# Designing a nanobody against sulfite reductase

Target, sulfite reductase from Alphaproteobacteria: MARPFTPKVITANDLLEGDVIYFKADNSWTRELAQAELIVDEAEAQLRLLEAEKQNISIVGAYLADAKAGENGPEPVHFREDFRRKGPSNYSHGKQEAAAHV

Starting nanobody (both chains are numbered sequentially): QVQLVESGGGLVQAGASLRLSCAASGSFSSDSILEMGWYRQAPGKQRELVAAIRIRRGYINYADSVKGRFTISRDRAKNMVYLQMNSLKPEDTAVYYCNFIVLLDGELIESWGQGTQVTVSS

Here is the predicted structure of the unmutated complex.
Amino acid sequence: MARPFTPKVITANDLLEGDVIYFKADNSWTRELAQAELIVDEAEAQLRLLEAEKQNISIVGAYLADAKAGENGPEPVHFREDFRRKGPSNYSHGKQEAAAHV
Amino acid sequence: QVQLVESGGGLVQAGASLRLSCAASGSFSSDSILEMGWYRQAPGKQRELVAAIRIRRGYINYADSVKGRFTISRDRAKNMVYLQMNSLKPEDTAVYYCNFIVLLDGELIESWGQGTQVTVSS
């Protein structure tokens, strides 16, 4: 029995800066969740993840995160993802790997 | 089971044009193609996206370095993708690879061509 697909965004960390970033439809990255591509189709989600992962020289740790449509773009669904995007203190707790690759 | 064959590469002077073609064959439906595109790789560099068509979304992505000079297009009936390359620069020198991504039986299958050399002399 198939699970319903829920809307996603692709998120990762910048390899050099360690910042939380989100994948845009034009294959660029933004720090603003509201500017991310919201993906509502499972095959498109896998396609977009594959494309994001090809940018491994500039980003690390790409994954599909739940998001919902909001008036001004995608919004967080889960507490952990909302917490992750908001502040430098939460940013520093989750970002150890990027410094090792430069 | 998707086979891709590129053609149209060559040696040209800066400022010239080339048109690359890529033909797809194999066991797949045209309706299962999710993306068609071109990548390139210069010696010592990582393979990079040049242009891609997202079929279901109707969205075309270009690398910033080629915007305004390169145009991707396709022939839906023939499963062909093209790259028109105008105003070529020495920096465009690379092997150009065709890339198709198809959905077969719920699984993404990414296929690459053998590559075609483009060399732009100054």

Every structure here is computed, and every binding outcome is inferred from those models rather than measured.

## R57->F + Y59->F + N61->T + E110->Y

The binder's R57 and E110 form salt bridges with target E37 and K54, while Y59 and N61 contact target A25 and D26. What happens when all four change?

Prediction: The set is expected to hurt greatly. No reliable pose emerges, possibly because both salt bridges are removed.

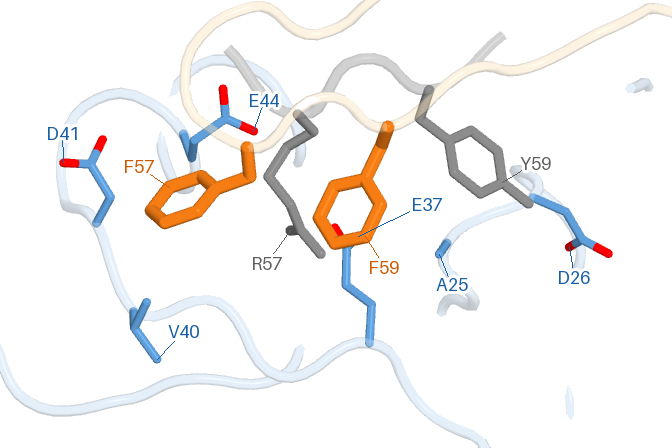
R57->F and Y59->F near target A25, D26 and E37, with old side chains gray, new ones orange and target residues blue. Each close-up shows one of several predicted models, with close polar atoms joined by dashes; a bond that most other predictions lack is treated as absent in the text.

## L34->V + E35->G + R54->Q + L108->F

Binder L34, E35 and L108 lie against the target helix at A43, Q46 and L47, and R54 pairs with target E37 and E44. How does replacing them play out?

Prediction: These substitutions should hurt badly. The binder cannot be placed confidently, and no single change can be blamed.

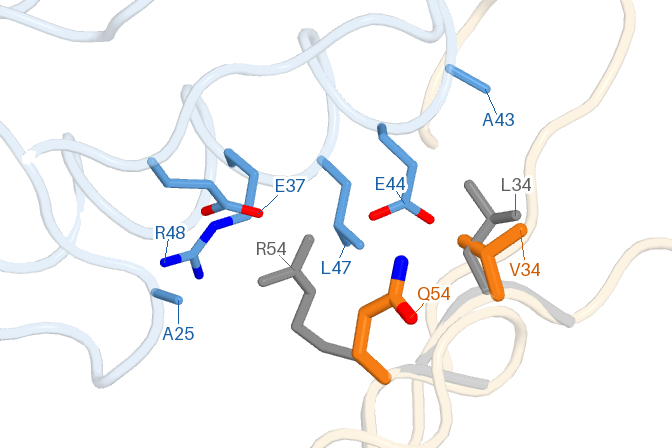
R54->Q and L34->V, laid onto the parent's pose, near target E37, A43 and E44.

## D105->S

Binder D105, in CDR3, has no steady target contact. Does its charge matter?

Prediction: Little change is expected. Serine makes no steady contact either, although Y59 and L103 lose touch with target D26 and A43. The starting design remains the parent sequence.

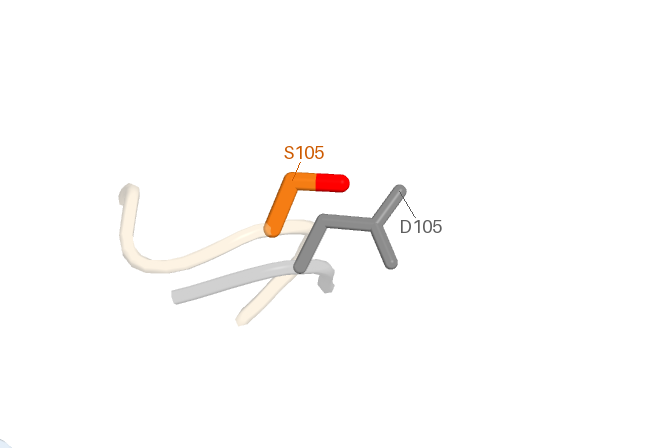
D105->S, with no target residue close enough to draw.

## I33->V

Binder I33, in CDR1, also lacks a lasting partner on the target. What does shortening it do?

Prediction: The effect should be neutral, probably because valine stays out of the interface too. It is not kept.

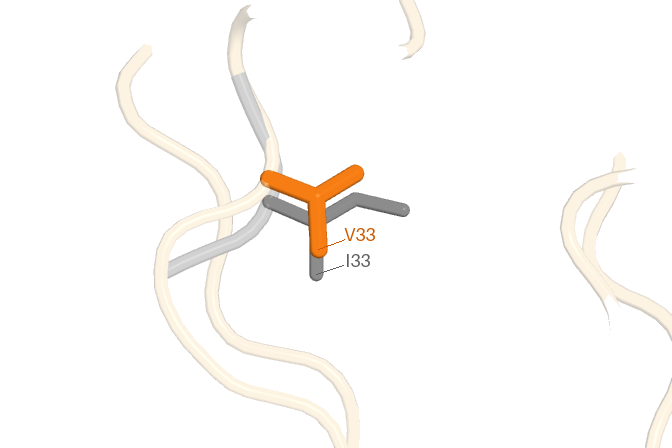
I33->V, with no target residue within drawing range.

## E110->L

In CDR3, binder E110 pairs with target K54. Can a hydrophobic side chain take its place?

Prediction: Leucine is expected to hurt severely. This one substitution leaves no dependable pose, suggesting that the charge pair anchors the binder.

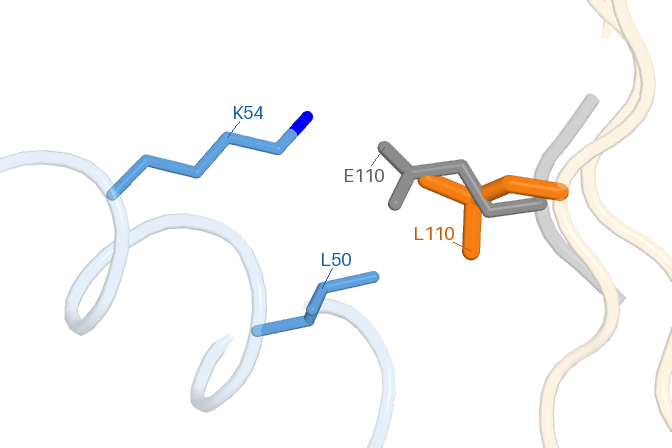
E110->L beside target L50 and K54.

## R54->K + L103->F + L108->A + E110->D

Binder R54 and E110 make salt bridges, L103 touches target A43, and L108 rests on target Q46 and L47. What if the charges stay but the shapes change?

Prediction: The design is expected to hurt binding. The pose shifts, and the binder's new lysine pairs with target E51 instead of E37 and E44. D110 still bridges to target K54, F103 covers target E42, A43 and Q46, and A108 reaches only Q46. Binder Y39 loses its hydrogen bond to target K54. Charge alone apparently cannot preserve the fit.

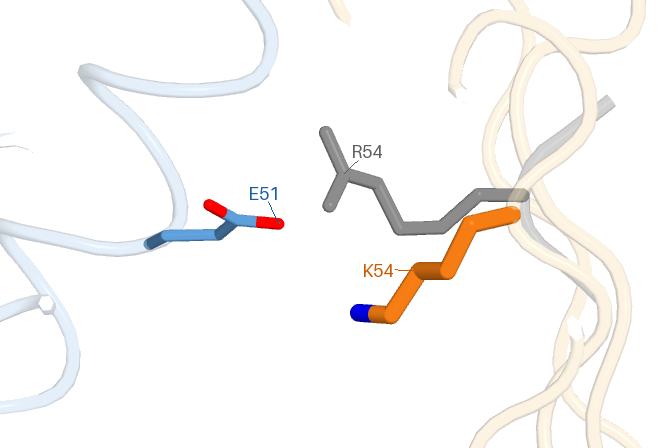
R54->K near target E51, with the old binder laid onto the new pose.

## E110->Y

Tyrosine can donate or accept a hydrogen bond. Can it stand in for binder E110's salt bridge to target K54?

Prediction: It should hurt heavily, leaving the pose uncertain. Tyrosine and leucine both lack the negative charge that this lysine seems to need. This substitution alone could account for the first design's outcome.

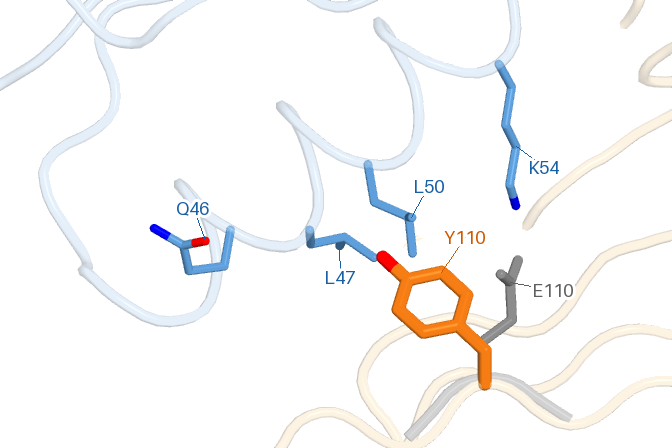
E110->Y, laid onto the parent's pose, near target L50 and K54.

## L34->F + E35->H + R54->K + Y59->F

Binder L34 and E35 touch target A43 and L47, R54 bridges target E37 and E44, and Y59 lies on target A25 and D26. How do three new rings and a lysine fare?

Prediction: Together they are expected to hurt a great deal. With no trustworthy pose, the contacts offer no explanation.

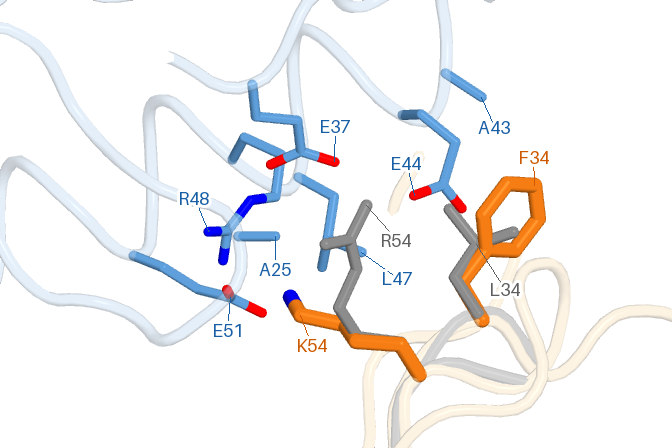
R54->K and L34->F, laid onto the parent's pose, near target E37, A43 and E44.

## R54->H + Y59->H + L103->F + L108->F

Binder R54 and Y59 meet the target's acidic patch and A25 loop, while L103 and L108 lie along its helix. What do rings do at all four positions?

Prediction: Again the set should hurt greatly, and no convincing complex forms. Histidine is shorter than arginine and mostly uncharged, so lost salt bridges may contribute.

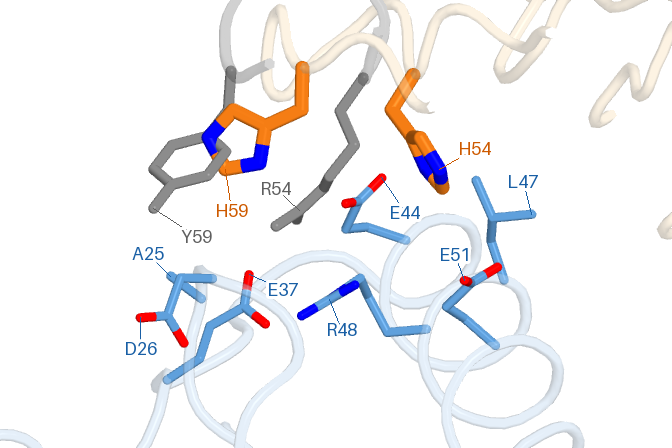
R54->H and Y59->H near target A25, D26, E37 and E44.

## L34->Y

Binder L34, in CDR1, sits against the small target residue A43. What does a larger side chain do here?

Prediction: Tyrosine is expected to hurt sharply. The binder has no clear placement, perhaps because the ring is too bulky to lie against the helix.

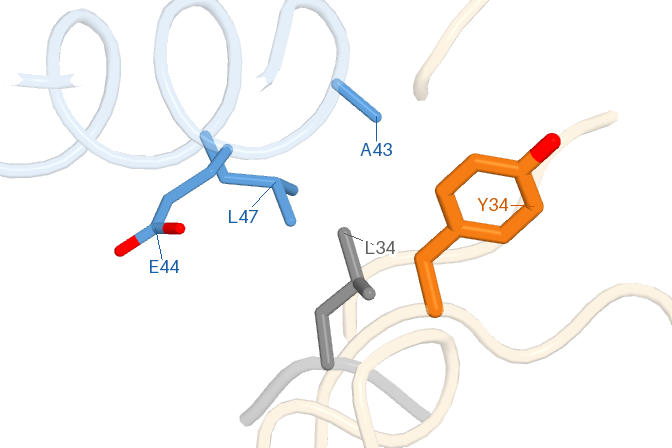
L34->Y near target A43, E44 and L47.

## L34->E + R54->I + I101->V + L103->R

Binder L34, I101 and L103 cover target A43 and L47, while R54 engages target E37 and E44. What follows from redistributing charged and hydrophobic groups?

Prediction: The combination should hurt badly, and it yields no credible pose. Plausibly, charges now face a nonpolar surface while the glutamates lose their partner. The parent sequence is still the starting design.

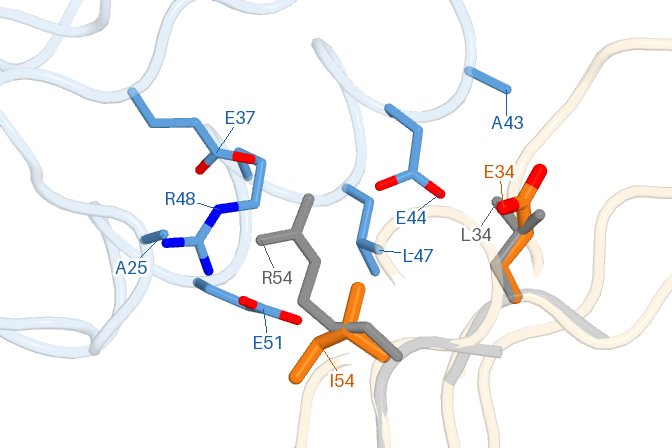
R54->I and L34->E, laid onto the parent's pose, near target E37, A43 and E44.

## E35->K

Binder E35, in CDR1, touches target L47 and lies near the similarly charged target E51. What does reversing its charge do?

Prediction: Lysine is expected to help, and this design becomes the parent sequence. K35 keeps the L47 contact and forms a salt bridge with E51, likely turning repulsion into attraction. Binder L108 moves from target L47 to L50, and Y39 loses its hydrogen bond to target K54.

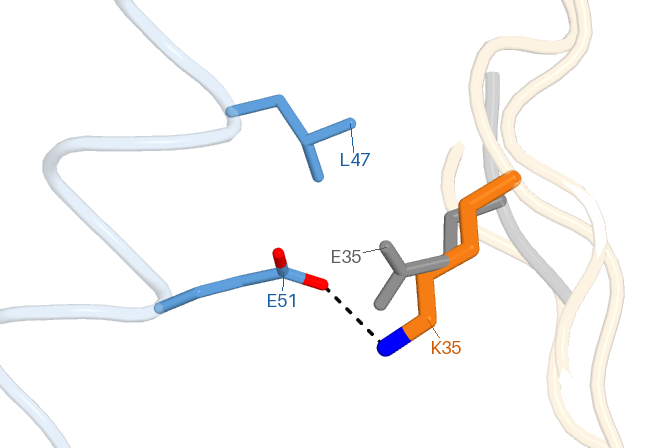
E35->K beside target L47 and E51.

## K35->L + R57->V + Y59->V + L103->Y

Binder K35 now pairs with target E51, R57 bridges target E37 and touches E44, Y59 contacts target A25, and L103 contacts target A43. What is the net effect of replacing them?

Prediction: The set is expected to help, and all four substitutions enter the parent sequence. L35 rests on target L47, V57 on E44 and Y103 on A43, while V59 only grazes A25. Two salt bridges go, but binder Y39 and N61 regain hydrogen bonds to target K54 and the A25 backbone.

No single substitution can take the credit. Still, lysine and leucine at position 35 both remove an acid near target E51 while covering L47, which may matter more than a salt bridge.

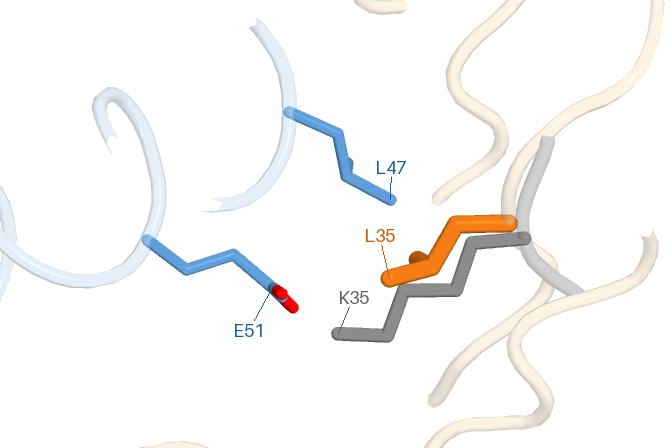
K35->L beside target L47 and E51.

## R54->Y

Binder R54, in CDR2, bridges target E37 and E44 despite lying against the positive R48. How does a neutral ring compare?

Prediction: The swap should hurt greatly. Y54 turns toward target L47 and hydrogen bonds to E51, while binder Y39 and N61 lose their hydrogen bonds. Arginine's ability to engage both glutamates probably outweighs any repulsion from R48.

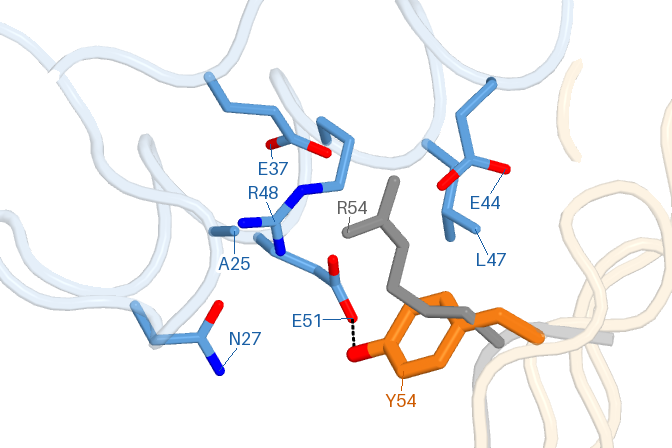
R54->Y among target E37, E44, L47, R48 and E51.

## V57->L

Binder V57, in CDR2, leans on target E44. Does a longer side chain change anything?

Prediction: No real difference is expected, so valine stays. Leucine makes the same contact, although binder R56 loses its salt bridge to target D41.

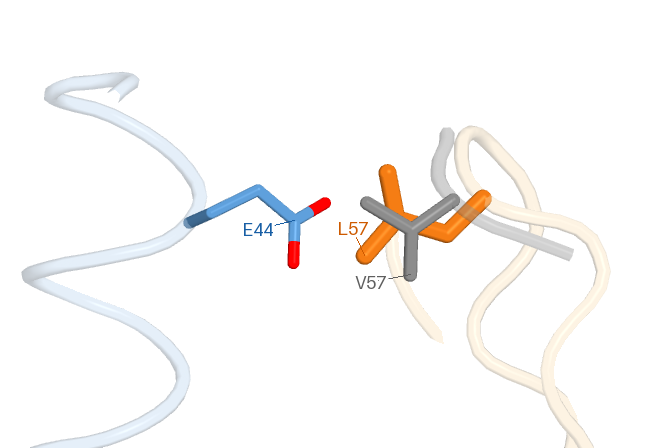
V57->L beside target E44.

## I101->V

Binder I101, in CDR3, lies against target L47. What does removing one carbon do?

Prediction: Binding should be about unchanged, and isoleucine is retained. Valine touches target L47 and L50, so either branched side chain seems to suit this hydrophobic patch.

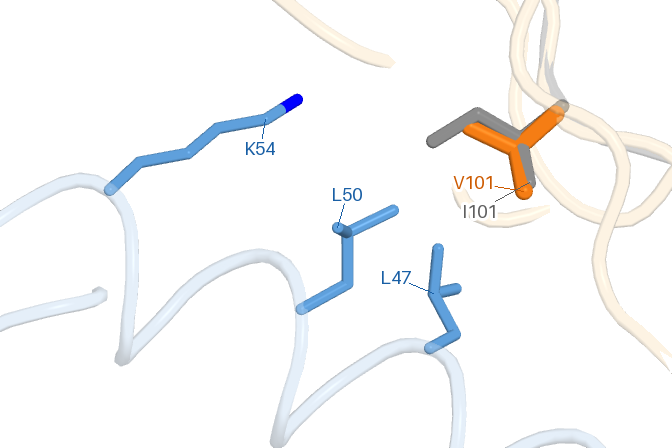
I101->V near target L47, L50 and K54.

## Y103->W

Binder Y103, in CDR3, covers target A43. How does a larger ring fare?

Prediction: Tryptophan is expected neither to help nor to hurt, and is not adopted. It spreads over target E42, A43 and Q46, but the wider contact brings no clear gain.

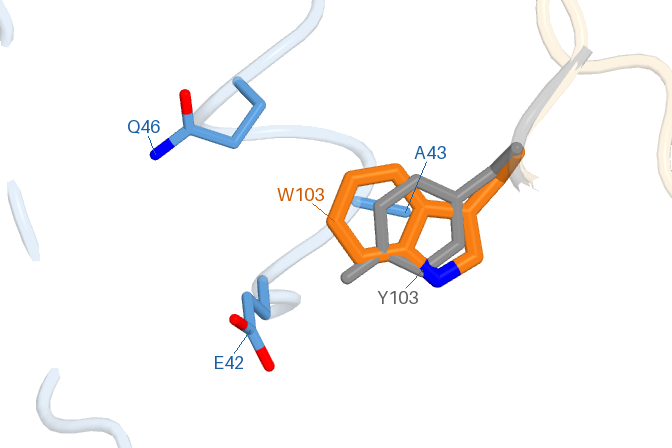
Y103->W near target E42, A43 and Q46.

## What this target wants

The best design carries E35->L + R57->V + Y59->V + L103->Y. It has a confidently modelled interface and is predicted to bind far better than the start.

Final sequence: QVQLVESGGGLVQAGASLRLSCAASGSFSSDSILLMGWYRQAPGKQRELVAAIRIRVGVINYADSVKGRFTISRDRAKNMVYLQMNSLKPEDTAVYYCNFIVYLDGELIESWGQGTQVTVSS

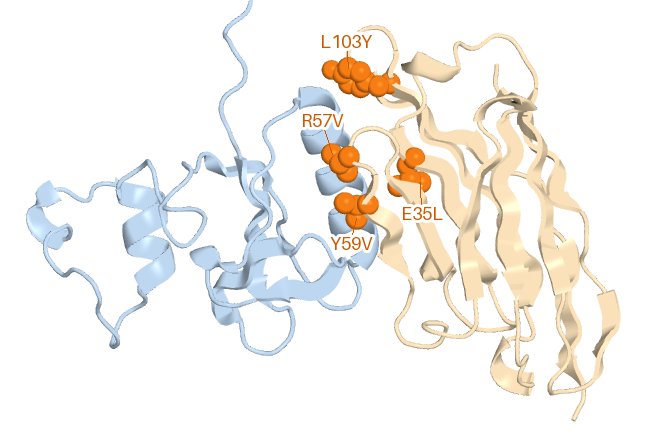
The final complex, with the target pale blue, the binder pale orange and side chains that differ from the start as orange spheres.

The predictions favor a hydrophobic strip held between charged anchors. One anchor is an arginine at binder position 54, reaching target E37 and E44, with R56 pairing with D41 nearby. The other is a glutamate at 110, which joins Y39 in holding target K54. Between them, binder L34, L35, I101, Y103 and L108 cover target A43, Q46, L47 and L50, while N61 hydrogen bonds to the target's A25 backbone.

The models tolerate valine or leucine at binder position 57, isoleucine or valine at 101, and tyrosine or tryptophan at 103. They disfavor an acid at 35 near target E51, a bulky tyrosine at 34, and loss of the charge at either 54 or 110.